Side-chain swaps in a minibinder against a PH domain-containing protein

Our target was a PH domain-containing protein from Gammaproteobacteria, or possibly one domain of it: MKLRWSDRSTDDLAEIYWYIARNNPQNAKQWVDKLRKRARDAAHSALIGRIVPELGQADIREVFVEHYRIVYRVEDDGISVLTVFEGHRVLKL

Our starting design was a helical minibinder of 89 residues: SMTIAEMLKELKALQKEFKKIKKLAEKGGSSKKVKKLIFKLIKKVKALMVAVYAGLLADPTDDEEKLLDAIFEGLGDLAKDIQKLLNAQ

The two are predicted to dock like this:
């Protein structure tokens, strides 16, 4: 199963890494490790994530790392991660 | 696309740039000037973080992953040091 990352999601990851690492680099490292694992798990079982409630579209789903939402599109051969962001913020696709 | 060797060279350059800014602050450099240099450095650090992420997400070999992880660790430590200096301004 394929795991793809949009340019936006890669930018999101860098911003989140900076945000965490400036206070605690070891927490930032752990967060990256958890994120990669969670995304791989979703790529192998794309329907394990819940439907994003803001959109209600069966092919746009999310899983979580701590308070961060990993929003992805279900594809025939895996997933594409669309954005990653802190869960209290407004979803913008 | 940035190679891992280029990423490591850039990390070392950013660490060196930080040390110059820190010395300027220690010698009584203007807080406004020091802050401007810090914000420019932060932009470069974030850009390298994007490149390292792109490498980690592109199915690296085990050896490549170890190198990318080490670069991330260096960037994280640098981010903390930069924030500490910024807070002191």
């Amino acid at each position: 199963m394929k795991l793809r990352w949009s340019d936006r999601s890669t930018d999101d990851l860098a911003e989140i890494y900076w945000y965490i690492a400036r206070n605690n680099p070891q927490n930032a490292k752990q967060w990256v490790d958890k994120l990669r694992k969670r995304a791989r798990d979703a790529a192998h079982s794309a329907l394990i994530g819940r439907i994003v409630p803001e959109l209600g579209q069966a092919d746009i789903r999310e899983v979580f790392v701590e308070h961060y939402r990993i929003v992805y599109r279900v594809e025939d051969d895996g997933i594409s991660v669309l954005t990653v962001f802190e869960g209290h913020r407004v979803l913008k696709l | 696309s940035m190679t891992i060797a280029e990423m490591l060279k850039e990390l070392k350059a950013l660490q060196k740039e930080f040390k110059k800014i820190k010395k300027l602050a220690e010698k009584g450099g203007s807080s406004k000037k020091v802050k401007k240099l810090i914000f420019k450095l932060i932009k470069k650090v974030k850009a390298l973080m994007v490149a390292v992420y792109a490498g980690l997400l592109a199915d690296p070999t085990d050896d490549e992953e170890k190198l990318l992880d080490a670069i991330f660790e260096g960037l994280g430590d640098l981010a903390k040091d930069i924030q500490k200096l910024l807070n002191a301004q």

The site was mostly helical and centred on the target's Tyr17 and Trp18. The binder's second helix put Ile42, Val45, Lys46 and Met49 against Trp18, and its third added Ala79 and Ile82. Binder Met49, Tyr53 and Phe72 surrounded Tyr17. Salt bridges joined binder Lys46 to target Glu15, and binder Glu65 to target Arg36.

All the structures and outcomes were computed, and none was tested by experiment. Each variant was made from, and compared with, the best design up to that point, which I'll call the parent sequence. The swaps were always in the binder.

Applied to this binder, Ile42 to Val was predicted to be neutral for binding. Valine, one carbon smaller but still branched and hydrophobic, kept the contact with target Trp18. A tie left the parent sequence in place.

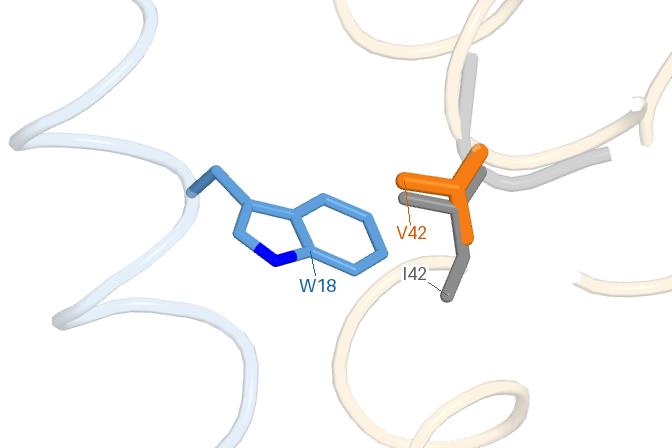
Ile42 to Val beside target Trp18, with the old side chain gray, the new one orange and the target blue. These views use one predicted model apiece and draw its polar contacts as dashes; the description keeps to bonds found in a majority of the models.

For Val45 to Ile with Lys80 to Leu, the predicted change in binding was essentially none. Ile45 stayed against target Trp18, though binder Ile82 lost touch with that ring. On the third helix, Leu80 kept target Pro25 and also reached Asn23, without apparent benefit.

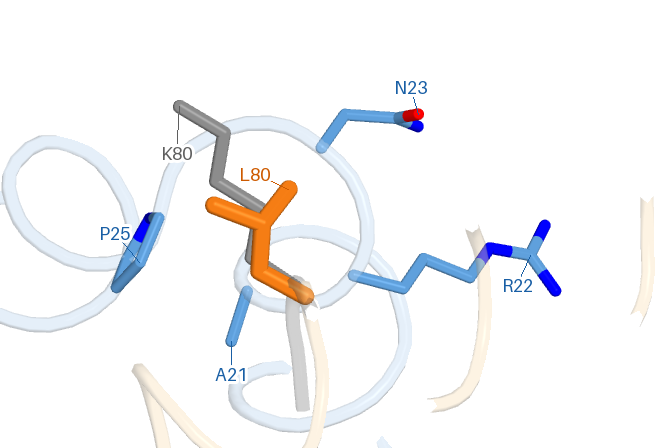
Lys80 to Leu, with target Ala21, Arg22, Asn23 and Pro25.

Next came Leu57 to Arg with Gln83 to Ile, and this variant was modelled as binding about as tightly as the parent sequence. Arg57, at the end of the second helix, still lay against target Trp5, and added hydrogen bonds to its backbone and to Thr10, plus a salt bridge to Asp7. Ile83 touched target Trp18 as well as Arg22. But other contacts went, including binder Glu65's bridge to target Arg36, so gains and losses may have cancelled.

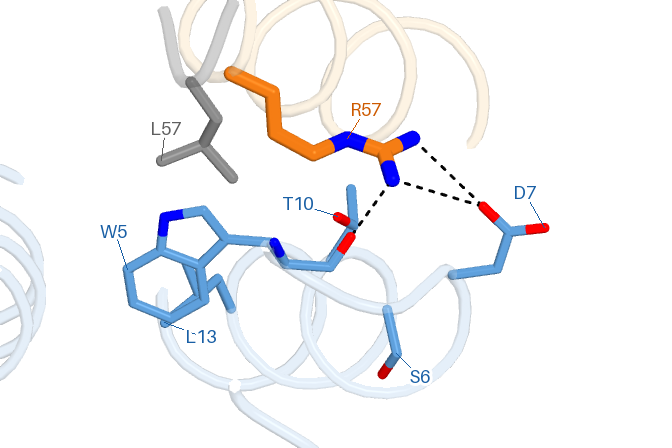
Leu57 to Arg, with target Trp5, Asp7 and Thr10.

Ile42 to Val with Phe72 to Trp was expected to weaken binding. Val42 still met target Trp18 and had been neutral alone, which pointed to position 72 on the third helix. Tryptophan there kept the packing and main-chain hydrogen bond with target Tyr17 and also reached Lys29. No lost contact explained the result, though the larger ring may have fitted less comfortably.

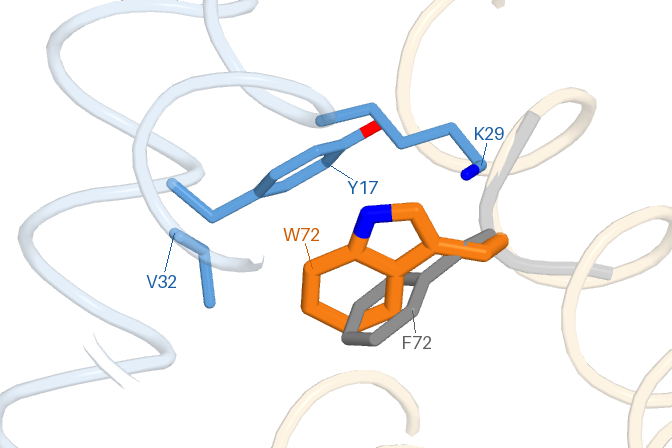
Phe72 to Trp, with target Tyr17, Lys29 and Val32.

On the binder's first helix, Lys9 to Ala was predicted to be neutral for binding. Neither side chain made a lasting contact with the target, so the interface presumably had little to lose.

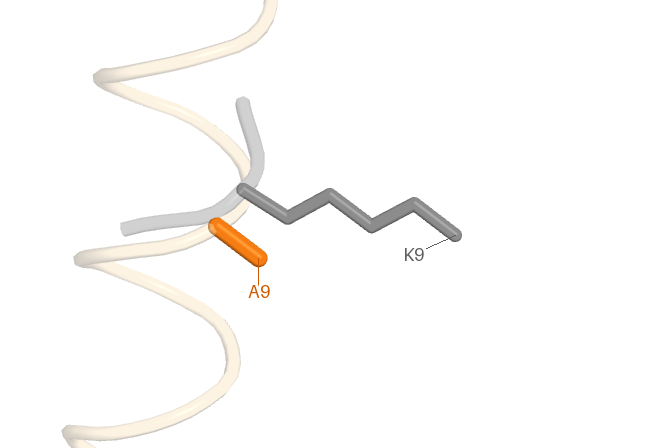
Lys9 to Ala, with no target residue near enough to draw.

For Ile42 to Tyr with Gln83 to Tyr, the computed change in binding was a large decrease. The tyrosines kept their respective target partners, Trp18 and Arg22. Despite gains elsewhere, binder Lys46, Val50 and Ala79 came away from target Trp18, Ala14 and Ala21, in that order. Added bulk may have shifted the helices, but neither tyrosine was tried alone.

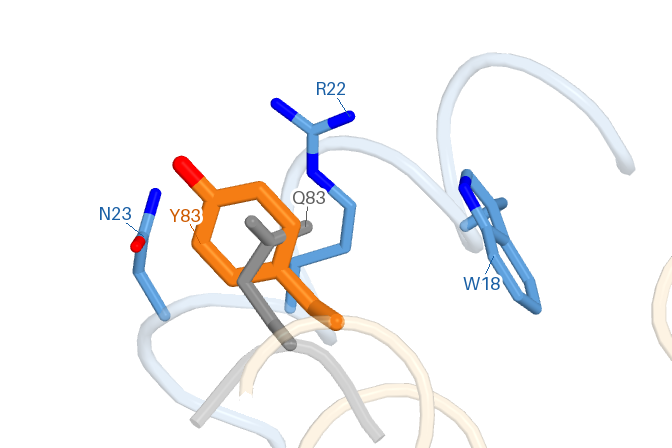
Gln83 to Tyr, with target Trp18, Arg22 and Asn23.

Lys46 to Trp with Met49 to Asp gave what was predicted to be a far looser binder than the parent sequence. It could not be placed reliably on the target, so I can only reason from the old contacts. The swaps removed the positive charge facing target Glu15, and put a carboxylate where methionine had covered Tyr17 and Trp18. Either could have been costly.

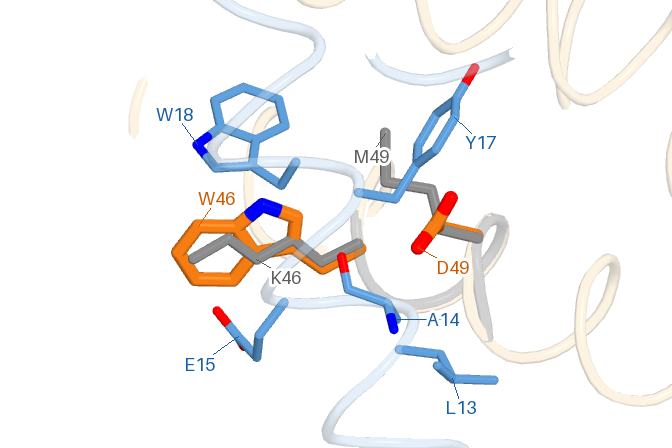
Lys46 to Trp and Met49 to Asp, laid onto the parent sequence's pose near target Glu15, Tyr17 and Trp18.

Lys46 to Tyr with Glu73 to Met was expected to weaken binding. Tyr46 touched target Ala14 and Glu15 and hydrogen-bonded to the backbone of Asp11, but gave up the salt bridge and the contact with Trp18. Met73, on the third helix, reached target Pro25, Gln26 and Lys29, where glutamate had only grazed Tyr17. Lysine may have suited position 46 because its carbon chain could lie on a ring while its tip paired with an acid.

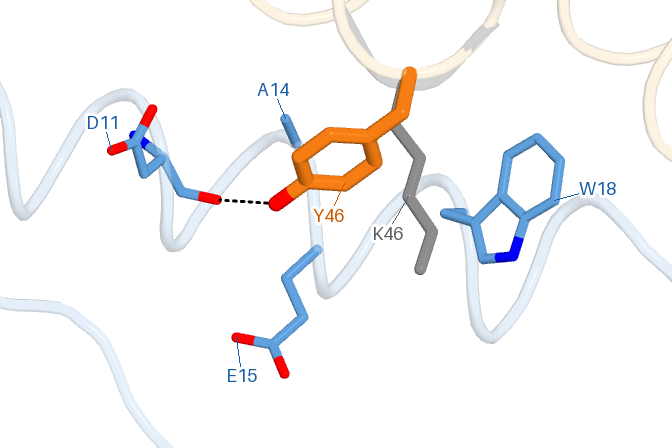
Lys46 to Tyr, with target Asp11, Ala14, Glu15 and Trp18.

Applied alone, Ala79 to Asp was predicted to be severely detrimental to binding, and no trustworthy bound arrangement emerged. Alanine's methyl group had nestled against target Trp18 and Ala21. An aspartate in that snug, nonpolar spot would probably have had to shed its water for little in return.

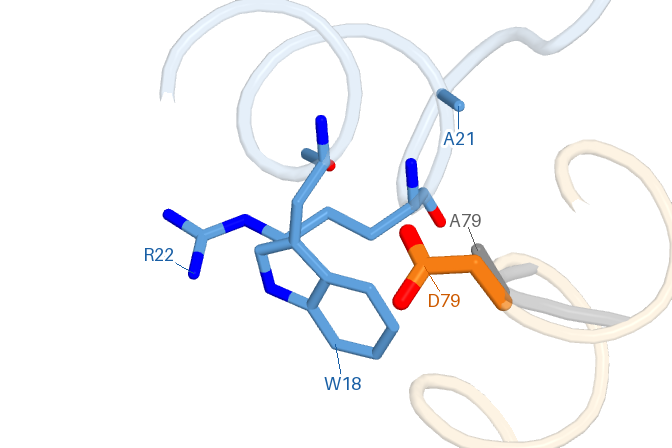
Ala79 to Asp, laid onto the parent sequence's pose near target Trp18, Ala21 and Arg22.

For Lys46 to Trp with Leu57 to Val, predicted binding fell steeply. Val57 still touched target Trp5. Trp46, like the tyrosine before it, met target Ala14 and Glu15 without the salt bridge or the Trp18 contact. Binder Val50 and Tyr53 both lost target Ala14, and Tyr53 lost Tyr17 too. An aromatic at 46 looked like a recurring liability, although it always came with another swap.

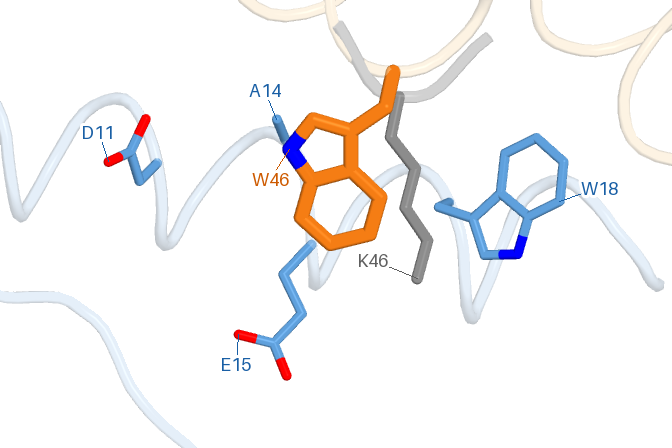
Lys46 to Trp, with target Asp11, Ala14, Glu15 and Trp18.

Then came Ile82 to Tyr, and the result was modelled as a looser binder than the parent sequence. Isoleucine had rested against target Trp18, whereas tyrosine only brushed it. The long, flat side chain apparently could not fill the same space, and new contacts from binder Leu57 to target Leu13 and Arg36 did not compensate.

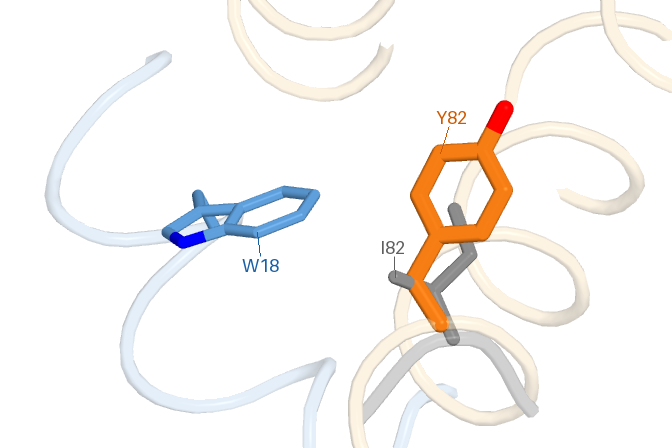
Ile82 to Tyr, with target Trp18.

Leu56 to Phe with Ala79 to Val was expected to weaken binding. Phe56, on the second helix, stayed against target Arg36. Val79 kept target Trp18 and Ala21 and added Arg22, while binder Val50 lost target Ala14. Limited room at 79 would fit both this result and the aspartate's, but phenylalanine could have contributed too.

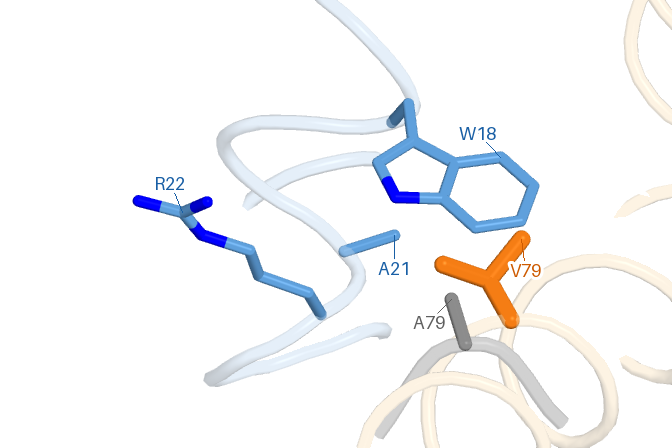
Ala79 to Val, with target Trp18, Ala21 and Arg22.

Applied together, Ile42 to Leu and Met49 to Val were predicted to be detrimental to binding. Leu42 kept target Trp18. The shorter Val49 touched target Ala14 and Tyr17 but no longer reached Trp18, and binder Lys46 and Ile82 lost that ring as well. Methionine's flexible, nonpolar length may have been what let it span both aromatics.

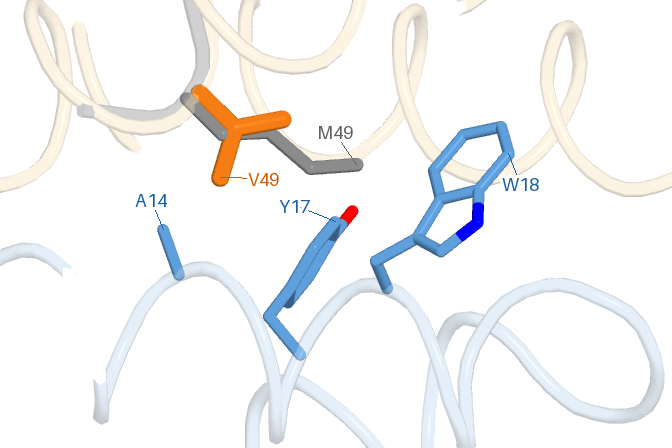
Met49 to Val, with target Ala14, Tyr17 and Trp18.

For Gln83 to Trp, the computed change in binding was negligible. Tryptophan kept target Arg22, spread over Trp18 and Tyr19, and hydrogen-bonded to Trp18's backbone. Meanwhile, binder Val50 and Ala79 lost target Ala14 and Ala21, perhaps offsetting those gains. Position 83 evidently had room for a large ring, which cast suspicion on position 42 in the double-tyrosine variant.

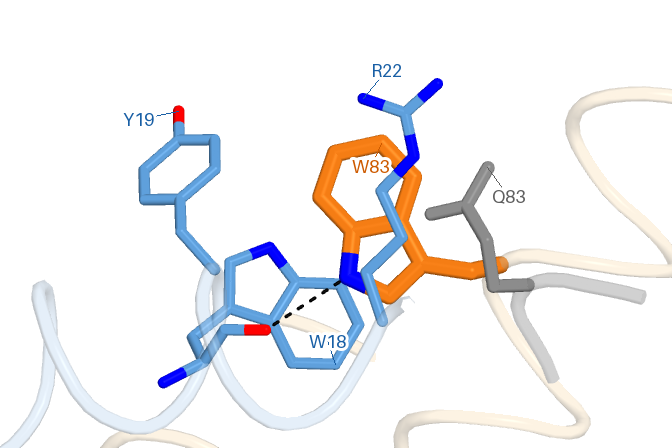
Gln83 to Trp, with target Trp18, Tyr19 and Arg22.

Next came Ala54 to Gln with Glu65 to Asp, and this was predicted to be a far tighter binder than the parent sequence. Gln54, on the second helix, just grazed target Thr10, where alanine had made no consistent contact. Asp65, on the third, kept the salt bridge to target Arg36 with a shorter side chain. Binder Leu56 gained a hydrogen bond from its backbone to that arginine, and binder Asp69 formed a salt bridge with target Lys29, although binder Val50 lost target Ala14. The shorter acid may have settled the arginine closer to the binder, but the credit belonged to the pair. Both swaps were carried forward in the new parent sequence.

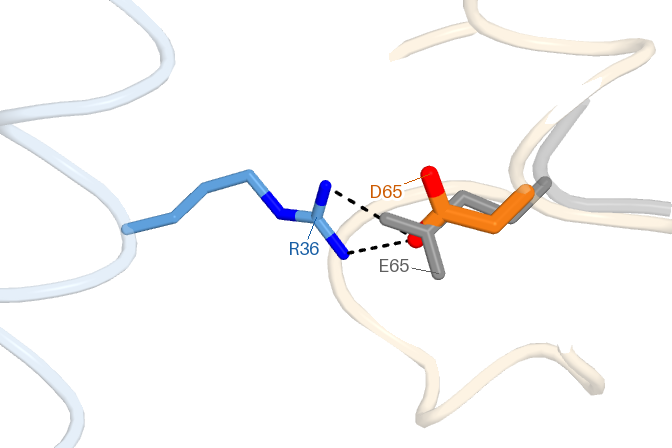
Glu65 to Asp, with target Arg36.

Phe72 to Leu was expected to improve binding. Leucine preserved the packing and main-chain hydrogen bond with target Tyr17. Binder Val50 regained target Ala14, and binder Leu57 reached target Thr10 and Leu13, while the losses included binder Tyr53's hydrogen bond to the target's Leu13 backbone. Taken with the tryptophan result, this suggested that a smaller hydrophobic residue at 72 let the helices seat better. This variant became the parent sequence.

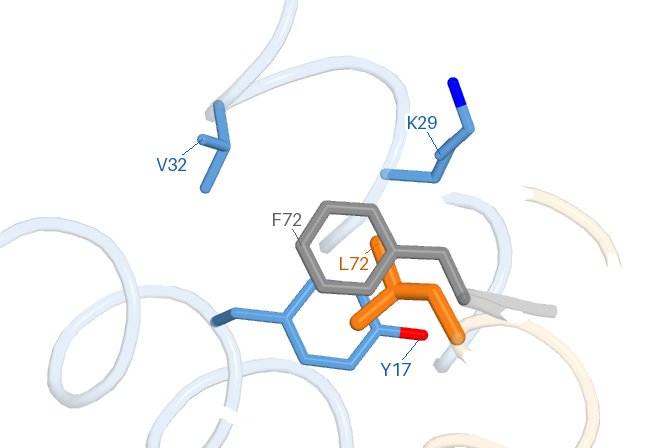
Phe72 to Leu, with target Tyr17, Lys29 and Val32.

Applied to that binder, Leu57 to Gly was predicted to be neutral for binding. Leucine had lain against target Trp5, Thr10, Leu13 and Arg36, whereas glycine only skimmed the surface. Binder Tyr53 and Gln54 picked up target Arg36 and Thr10, respectively, and may have covered for the missing side chain. Leucine was retained.

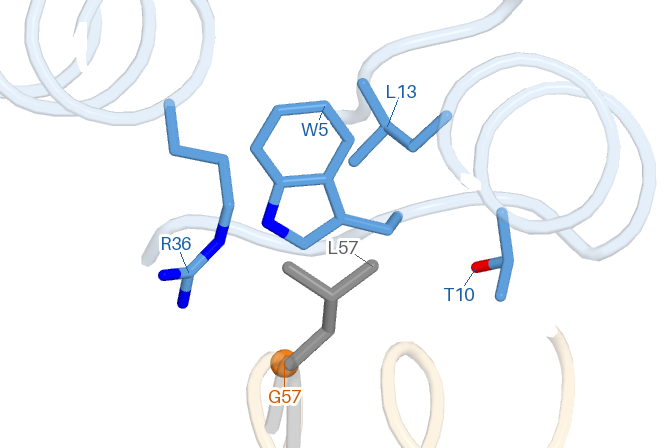
Leu57 to Gly, with target Trp5, Thr10, Leu13 and Arg36.

For Lys80 to Tyr, predicted binding showed no real change. Like leucine earlier, tyrosine kept target Pro25 and added Asn23, suggesting a permissive position at the edge of the site.

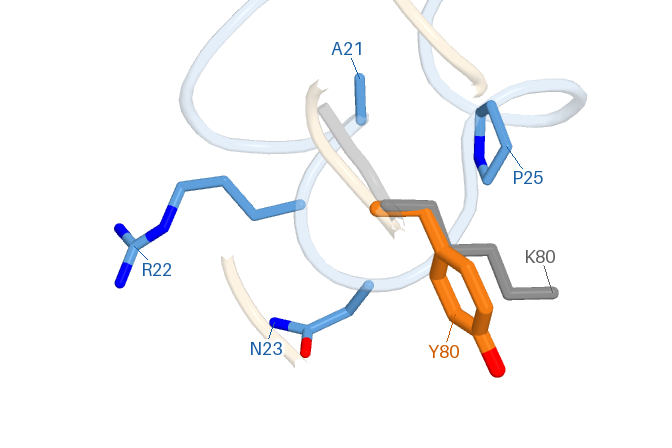
Lys80 to Tyr, with target Ala21, Arg22, Asn23 and Pro25.

Ile42 to Val was evaluated again in this newer background, and the variant was modelled as binding about as tightly as the parent sequence. Valine again met target Trp18, and binder Ala79 again gained target Arg22. The swap was not kept.

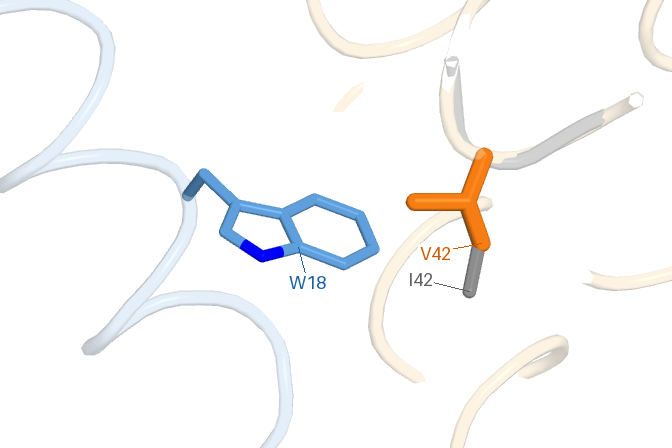
Ile42 to Val, with target Trp18.

The best design overall therefore carried Ala54 to Gln, Glu65 to Asp and Phe72 to Leu. Its interface was modelled with confidence, and its predicted binding was far better than the starting design's.

Its sequence was: SMTIAEMLKELKALQKEFKKIKKLAEKGGSSKKVKKLIFKLIKKVKALMVAVYQGLLADPTDDEDKLLDAILEGLGDLAKDIQKLLNAQ

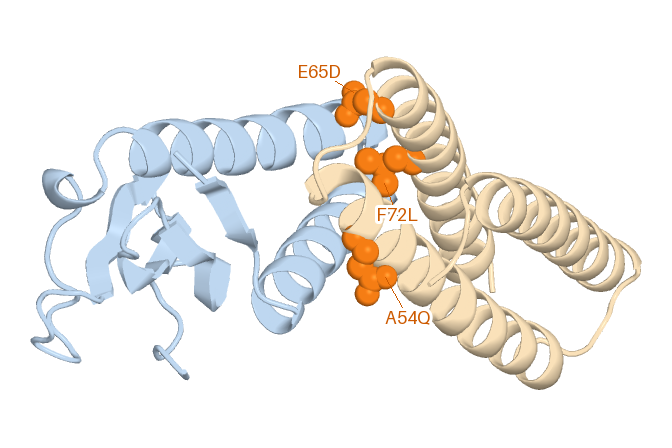
The whole final complex, with the target pale blue, the binder pale orange and the side chains that differ from the start as orange spheres.

So what did this target want from a binder? The predictions favored close, mostly nonpolar packing around its Tyr17 and Trp18. On the binder, that meant isoleucine or valine at 42 and 45, methionine at 49, a small alanine at 79, isoleucine at 82, and leucine in preference to an aromatic at 72. Binder Tyr53 also lay in this core, though it was never varied.

Around the core, they favored complementary charges, with binder Lys46 facing target Glu15 and binder Asp69 facing target Lys29. Binder Gln54 and Asp65 were favored as a pair, although neither made a firm contact in the final model. Binder positions 57, 80 and 83 tolerated very different side chains, and extra contacts there brought no predicted gain.

The clearest things to avoid in the binder were aspartate at 79, tyrosine at 82 and tryptophan at 72. Paired swaps also argued, less directly, against aromatics at 42 or 46, a short or charged residue at 49, and even a modest increase in size at 79.